# Side-chain swaps in a minibinder against SdhE

The target is the FAD assembly factor SdhE from an unclassified gammaproteobacterium. SdhE proteins help attach the flavin cofactor to succinate dehydrogenase.

Target sequence: MEEVSETRSQTELNRLRWRSRRGMAELDVLFVPFFEEAFDALNAEMKEVYARMLDEEDPELWSWFSEQSAPNDPQYRSLVSLMLSRVRPNDS

Starting binder, a 70-residue minibinder: SPIRREIAILKAALKRSKAHLAREQRKEKRYEAMGGRAAHPLQLARNMIRPLKILIWLFEREIRKLEAML

Predicted starting complex, target first:
Amino acid sequence: MEEVSETRSQTELNRLRWRSRRGMAELDVLFVPFFEEAFDALNAEMKEVYARMLDEEDPELWSWFSEQSAPNDPQYRSLVSLMLSRVRPNDS
Amino acid sequence: SPIRREIAILKAALKRSKAHLAREQRKEKRYEAMGGRAAHPLQLARNMIRPLKILIWLFEREIRKLEAML
Repeated sequence: MEEVSETRSQTELNRLRWRSRRGMAELDVLFVPFFEEAFDALNAEMKEVYARMLDEEDPELWSWFSEQSAPNDPQYRSLVSLMLSRVRPNDS
Repeated sequence: SPIRREIAILKAALKRSKAHLAREQRKEKRYEAMGGRAAHPLQLARNMIRPLKILIWLFEREIRKLEAML
């Protein structure tokens, strides 16, 4: 994989880190570790999708991750799927 | 301490998620036995099971990480 050549400023990374903590335990336990562990390895397009998704409201985010609804945006759909698949409770 | 407070918050959320998962698994079994008349509520219950398992895994992992910091 080619190295990501664009580097977000530390200020932007700190803002994304701060926004990843939503104040709702169910979302925090998903978003915070994902940002710390997986965000850096995303390609530039998916990093932008993550940043945009943080602007969505908590009830909407929760409905997607709890599978009560699906995002209409295919990029959000891909990112939600990636975030859920990274966690490995026994699939059946 | 802030770490202990965070652990307590996560443990409460974990307990709620385990109870929620158990309820959805019981619903799944009941609706599955009812056949096609219960297809919609069966799907709703199934839709909750995977995310609840993911949450439980994440809560347990994060609690373990925080406890190691004590």

The site spans helices and neighboring loops of the target. Its helical part includes Ala25, Glu26, Val29, Leu30, Glu37, Trp62 and Ser66, while the loops supply Arg21, Glu67, Gln68, Val87 and Pro89. The starting binder meets this surface mainly through a largely hydrophobic face of its second helix.

All structures and effects of sequence changes are inferred from a prediction model, and none is measured. Each variant is made from, and compared with, the parent sequence, meaning the best design up to that point.

## A19R + E60K + E62K

Binder Ala19 in helix 1 and Glu60 in helix 2 have no stable contact with the target, while Glu62 grazes target Val29 and Pro33. If we introduce A19R + E60K + E62K, the prediction is much looser binding.

The model cannot place this variant with confidence, so there are no new contacts to read. The swaps add considerable positive charge, which might disturb the binder's own helices or its approach to the site, but their effects cannot be separated. The parent sequence stays.

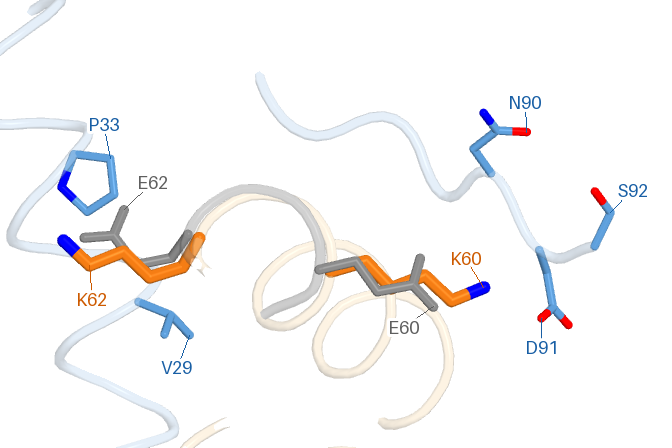
E62K and E60K near target Val29, Pro33 and Asp91, with old side chains in gray, new ones in orange and target residues in blue. Throughout, dashed lines are the polar contacts of just the one model drawn; some don't hold up in repeat predictions, and the text doesn't count them.

## L10N

Binder Leu10, in helix 1, makes no consistent target contact. From what the model says, L10N likely enhances binding.

The new asparagine only brushes target Val29. Elsewhere, binder Trp57 gains packing against target Arg88 and a hydrogen bond to its backbone, and binder Glu62 settles against Val29. The benefit may be indirect, with a smaller, polar residue letting helix 2 sit a little differently. L10N enters the parent sequence.

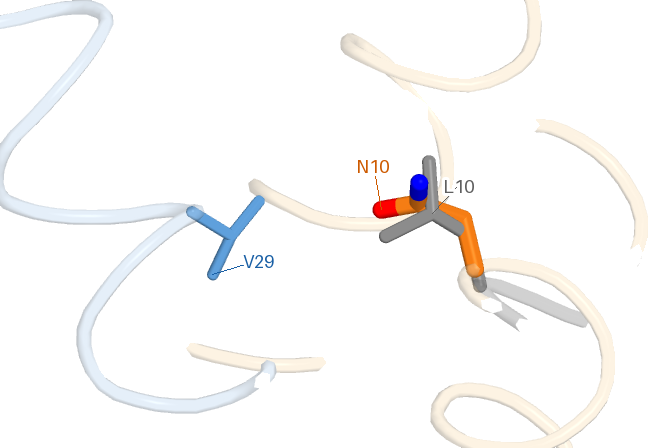
L10N beside target Val29.

## F59Y

Binder Phe59, in helix 2, rests against target Ala25, Glu26 and Val29. F59Y in the binder is expected to lower affinity for the target sharply.

The pose shifts, and the tyrosine keeps only Val29. The salt bridges from binder Glu6 to target Arg21 and from binder Arg16 to target Glu26 disappear, as does the Trp57 hydrogen bond. Binder Arg50 also ends up near the like-charged target Arg88. Tyrosine adds just a hydroxyl, so this spot probably lacks the room or the polar partner to accept one. Phe59 stays.

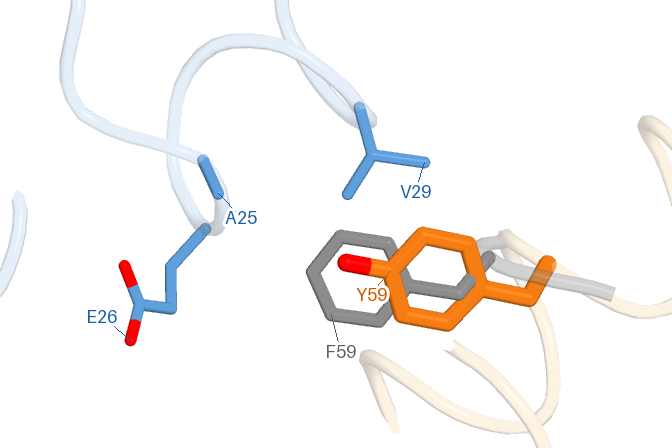
F59Y with target Ala25, Glu26 and Val29.

## F59L

The same binder phenylalanine, lying over target Ala25, Glu26 and Val29, now becomes leucine. The model classifies the F59L mutant as strongly affinity-reducing.

No reliable pose emerges. Leucine is hydrophobic but shorter, and it has no flat ring. Taken with the tyrosine result, this suggests that the patch needs the particular size and shape of phenylalanine as well as its nonpolar character. The parent sequence is unchanged.

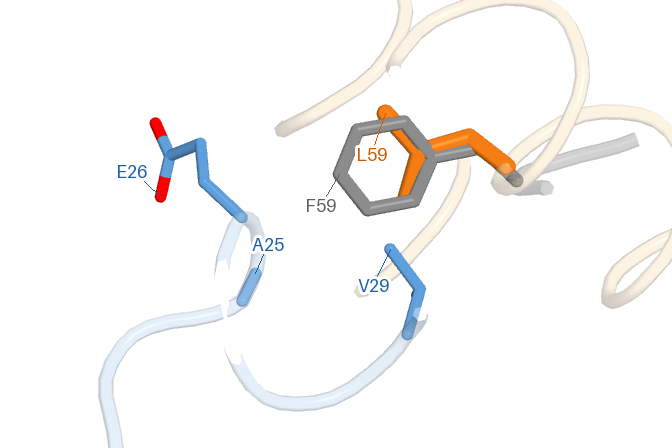
F59L with target Ala25, Glu26 and Val29.

## A13D + W57D + L58F

Binder Ala13, in helix 1, lightly touches target Ala25. In helix 2, Trp57 lies against target Val87, Arg88 and Pro89 and hydrogen-bonds to the Arg88 backbone, while Leu58 nestles among Val29, Leu30 and Val87. The binder bearing A13D + W57D + L58F is predicted to fall far short of the parent sequence.

It adopts a different pose. Asp13 forms a salt bridge with target Arg21, Asp57 finds no lasting partner, and Phe58 lands on target Arg17, Val32 and Glu36. A charge facing a nonpolar loop and a ring in the leucine's place could each unseat the helix, though neither is tested alone. None of the swaps is kept.

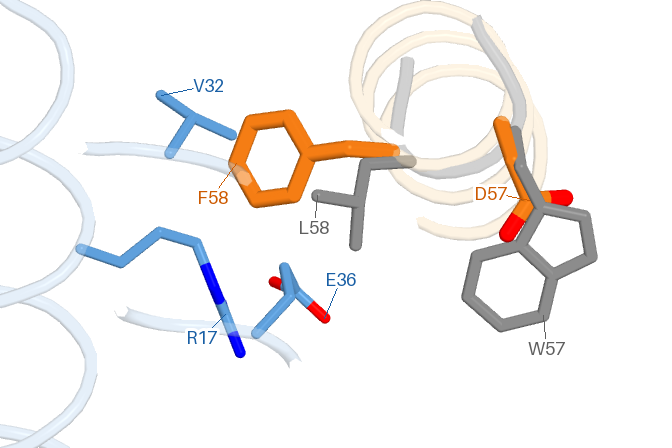
L58F and W57D with target Arg17, Val32 and Glu36, the old binder laid onto the new pose.

## R23E + P41E + P51F

Binder Arg23 in helix 1 and Pro41 in helix 2 make no regular target contact, and Pro51, also in helix 2, sits against target Ser66. With R23E + P41E + P51F, predicted affinity for the target increases greatly.

Neither glutamate engages the target, but Phe51 packs against target Trp62, Phe65, Ser66 and Leu84. Nearby, binder Leu44 gains packing and a backbone hydrogen bond with target Gln68, and binder Asn47 hydrogen-bonds to the backbone of target Glu67. The Trp57 hydrogen bond and the packing of binder Glu62 on Val29 are lost.

The new ring plausibly fills an aromatic, hydrophobic pocket that proline could not reach. Removing prolines may also steady helix 2, so the gain belongs to the set as a whole. All three swaps join the parent sequence.

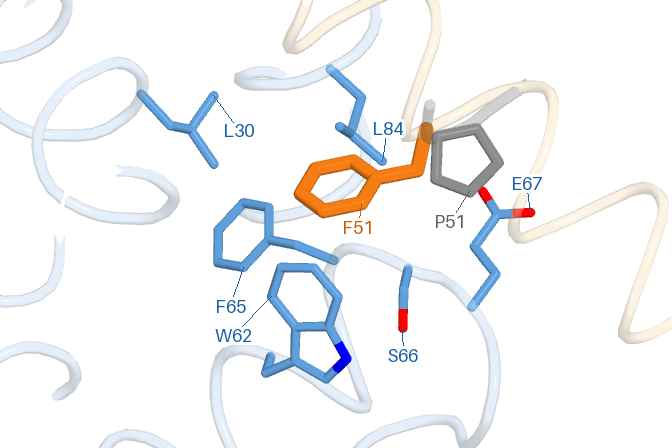
P51F among target Leu30, Trp62, Phe65, Ser66, Glu67 and Leu84.

## I9T

Binder Ile9, in helix 1, makes glancing contact with target Ala25. If we introduce I9T, the model shows essentially steady binding.

The smaller, more polar threonine has no persistent contact, which suggests that the original one contributes little. With nothing gained, the parent sequence keeps Ile9.

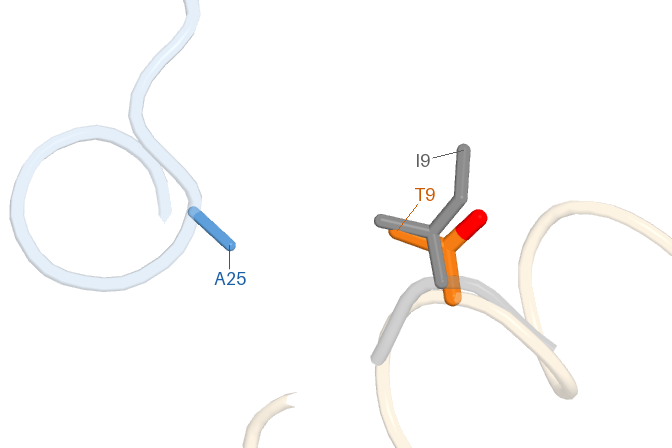
I9T near target Ala25.

## S17T + A19R + E23R

In helix 1, binder Ser17 grazes target Glu26, while Ala19 and Glu23 have no stable partner on the target. From what the model says, S17T + A19R + E23R likely has little effect on binding.

Thr17 grazes Glu26 just as serine does, and neither arginine engages the target. Restoring Arg23 at no apparent cost hints that R23E matters little to the earlier gain. The tolerance of A19R likewise points toward the lysines as the trouble in the first variant, although the background now differs. The swaps are not carried forward.

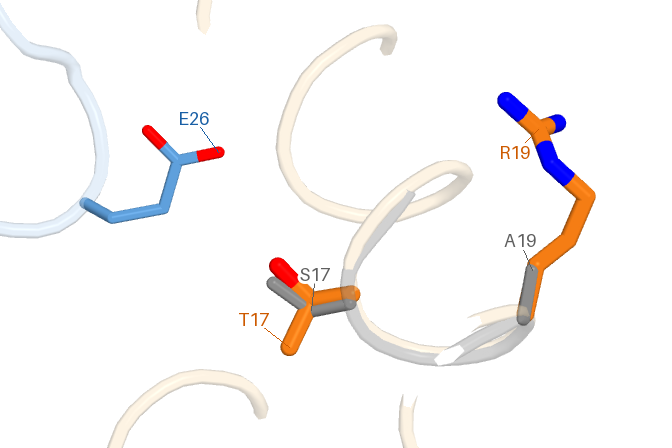
S17T and A19R, with target Glu26.

## W57S

Binder Trp57 now covers target Val87 and Pro89. W57S in the binder is expected to leave affinity for the target about intact.

Serine only skims Pro89. The salt bridges from binder Glu6 to target Arg21 and from binder Arg61 to target Glu37 drop out, but so does the unfavorable approach of Arg61 to target Arg86. Despite its size, the tryptophan appears dispensable in this background, perhaps because it lies at the rim of the interface. The parent sequence stands.

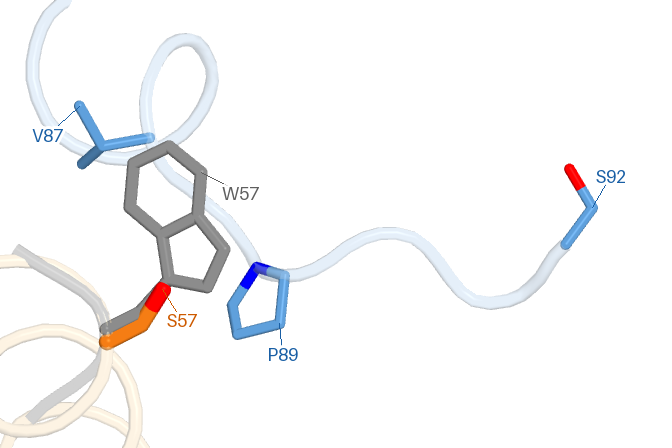
W57S beside target Val87, Pro89 and Ser92.

## L44T + L55F + R61S

All three positions are in helix 2. Binder Leu44 packs on target Gln68 and makes a backbone hydrogen bond with it, Leu55 sits against target Glu26 and Trp62, and Arg61 pairs with target Glu37 while lying near Arg86. The predicted class of the L44T + L55F + R61S mutant is strongly affinity-reducing.

The model finds no dependable pose. Position 55 is in the middle of the binding face, where a bulkier ring could hold the helix off the target. Losing the Leu44 and Arg61 side chains may contribute too. The variant is set aside.

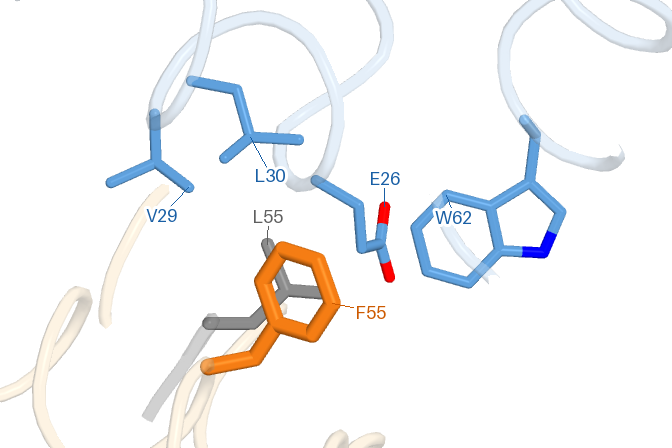
L55F with target Glu26, Val29, Leu30 and Trp62.

## L58Y + F59M + E62V

Binder Leu58 contacts target Val29, Leu30 and Val87, Phe59 covers Ala25, Glu26 and Val29, and Glu62 just reaches Val29. In the model, the binder bearing L58Y + F59M + E62V underperforms the parent sequence.

Tyr58 keeps the leucine's partners, adds target Pro33 and hydrogen-bonds to target Arg86, and the like-charge contact between binder Arg61 and Arg86 goes away. Met59, however, loses Ala25, and Val62 has no regular contact. A poorer fit at position 59 would agree with the other swaps there, but it is not isolated here. The extra tyrosine contacts do not rescue the combination, and it is dropped.

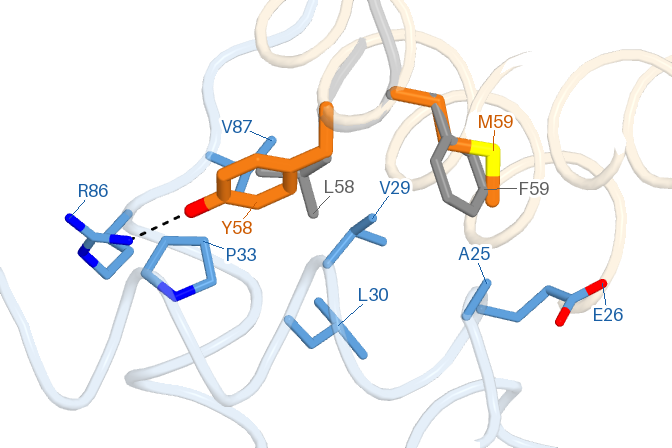
L58Y and F59M with target Ala25, Glu26, Val29, Leu30, Pro33, Arg86 and Val87.

## N47K + M48S + R61I

In helix 2, binder Asn47 lies against target Glu67 and hydrogen-bonds to its backbone. Met48 packs on target Trp62, Ser66 and Gln68, and Arg61 forms its salt bridge with Glu37, close to Arg86. With N47K + M48S + R61I, affinity for the target will probably decrease steeply.

Lys47 still touches Glu67 but makes neither the hydrogen bond nor a salt bridge. Ser48 loses Trp62 and hardly reaches Ser66 and Gln68, and Ile61 has no steady partner. Since W57S sheds the Arg61 salt bridge at little predicted cost, the losses at positions 47 and 48 seem the likelier cause. The parent sequence is retained.

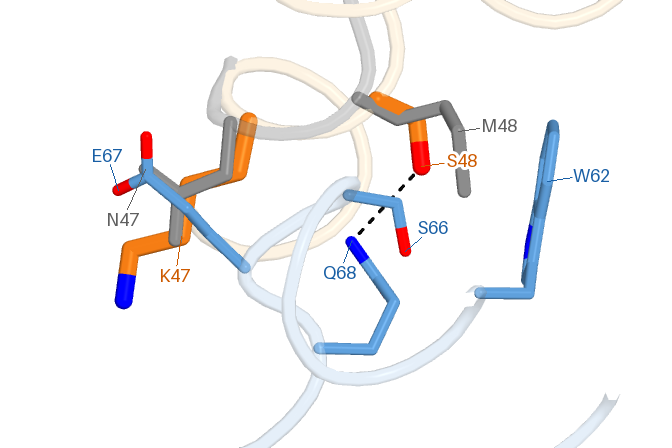
N47K and M48S facing target Trp62, Ser66, Glu67 and Gln68.

## H20M + A33K + W57Y

In helix 1, binder His20 brushes target Trp62 and Ala33 has no stable target contact, while Trp57 in helix 2 rests on Val87 and Pro89. If we introduce H20M + A33K + W57Y, we see roughly steady binding in the prediction.

Met20 packs on Trp62, Lys33 stays clear of the target, and Tyr57 holds only Val87. The salt bridge from binder Lys65 to target Glu37 is lost. Small gains and losses may cancel, or these peripheral contacts may simply carry little weight. The swaps are not adopted.

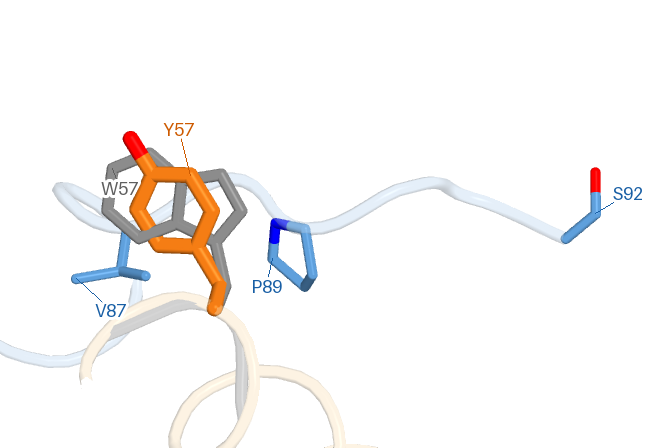
W57Y beside target Val87, Pro89 and Ser92.

## N47H

Binder Asn47 packs against target Glu67 and hydrogen-bonds to its backbone. From what the model says, N47H likely makes little difference to binding.

Histidine preserves both interactions. Its ring NH can donate a hydrogen bond much as the asparagine amide does, which probably makes the two interchangeable here. Asn47 remains in the parent sequence.

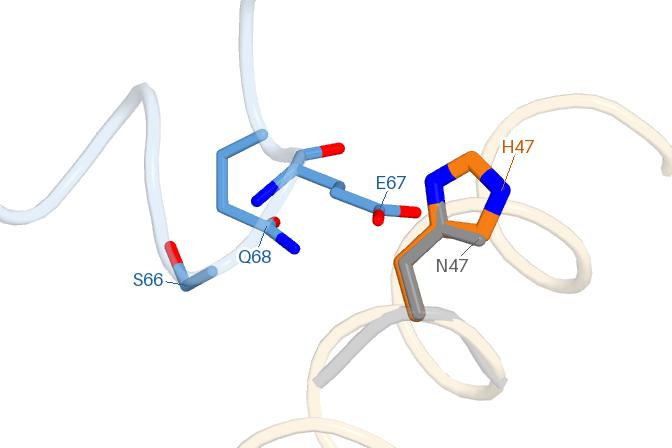
N47H with target Ser66, Glu67 and Gln68.

## K15Q

Binder Lys15, in helix 1, has no consistent contact with the target. K15Q in the binder is expected to leave affinity essentially where it is.

Glutamine makes no contact either. Both residues suit an exposed helix surface, and the charge here seems unimportant to the interface. The parent sequence does not change.

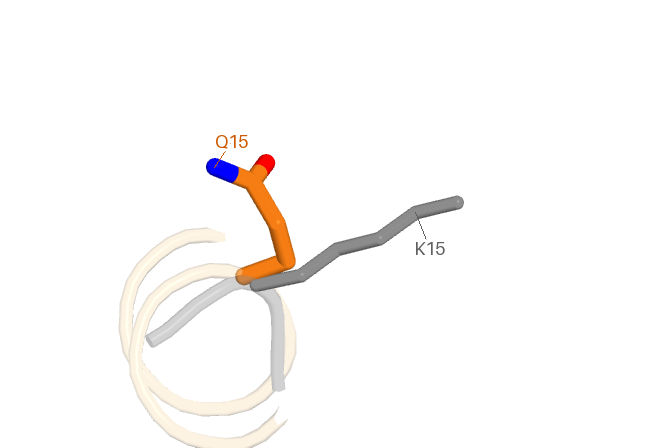
K15Q, with no target residue close enough to be drawn.

## S17F

Binder Ser17, in helix 1, only just touches target Glu26. The S17F mutant is computed to be strongly affinity-reducing.

The ring packs on Glu26, and binder Phe51 gains contact with target Leu30. However, binder Leu58 loses Leu30, Trp57 loses target Val87, and the salt bridge from Glu6 to target Arg21 breaks. Given that threonine is tolerated, the likely problem is bulk: a large ring wedged beside an acidic residue may tilt the binder out of its seat. Ser17 stays.

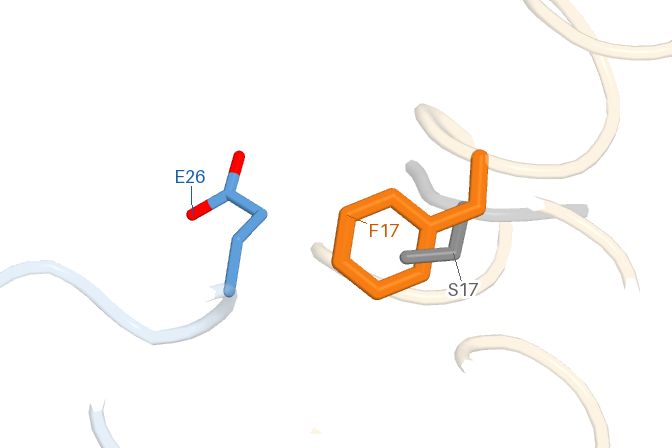
S17F beside target Glu26.

## The resulting design and what SdhE wants

The best design carries L10N + R23E + P41E + P51F. Its interface is modelled with confidence, and it is predicted to bind far better than the starting binder.

Best binder sequence: SPIRREIAINKAALKRSKAHLAEEQRKEKRYEAMGGRAAHELQLARNMIRFLKILIWLFEREIRKLEAML

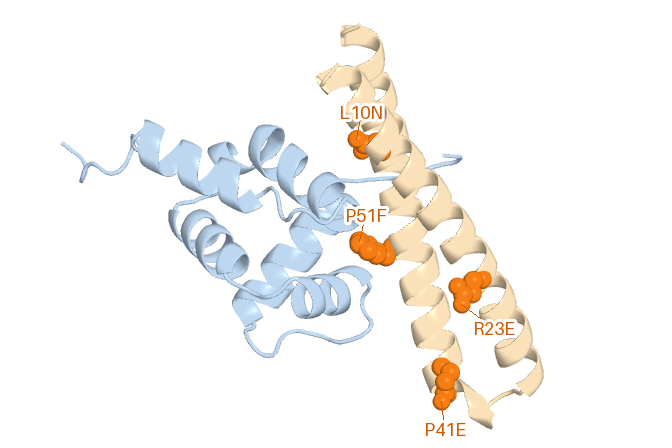
The whole final complex, with the target in pale blue, the binder in pale orange and side chains that differ from the start as orange spheres.

The predictions favor a closely fitted hydrophobic stripe along binder helix 2. Phe59, over target Ala25, Glu26 and Val29, is the best-supported requirement, since even tyrosine or leucine alone is very costly. Phe51, against target Trp62, Phe65, Ser66 and Leu84, is the likeliest source of the largest gain. Met48, Leu55 and Leu58 complete the stripe and are best kept, although they are only changed alongside other swaps.

At the target's Glu67 and Gln68 loop, the favored designs have Leu44 and a hydrogen-bond donor such as asparagine or histidine at position 47. In helix 1, asparagine is preferred to leucine at position 10, and position 17 should stay small. Binder positions 9, 15, 19, 23 and 33 look permissive, position 57 accepts serine or tyrosine, and individual salt bridges at the rim appear expendable.

The predictions argue against replacing Phe59 or placing a bulky residue at position 17. More tentatively, they disfavor rings at 55 or 58, a much smaller residue at 48, and lysines at 60 and 62 together. An added contact is worth having only if the rest of helix 2 stays seated.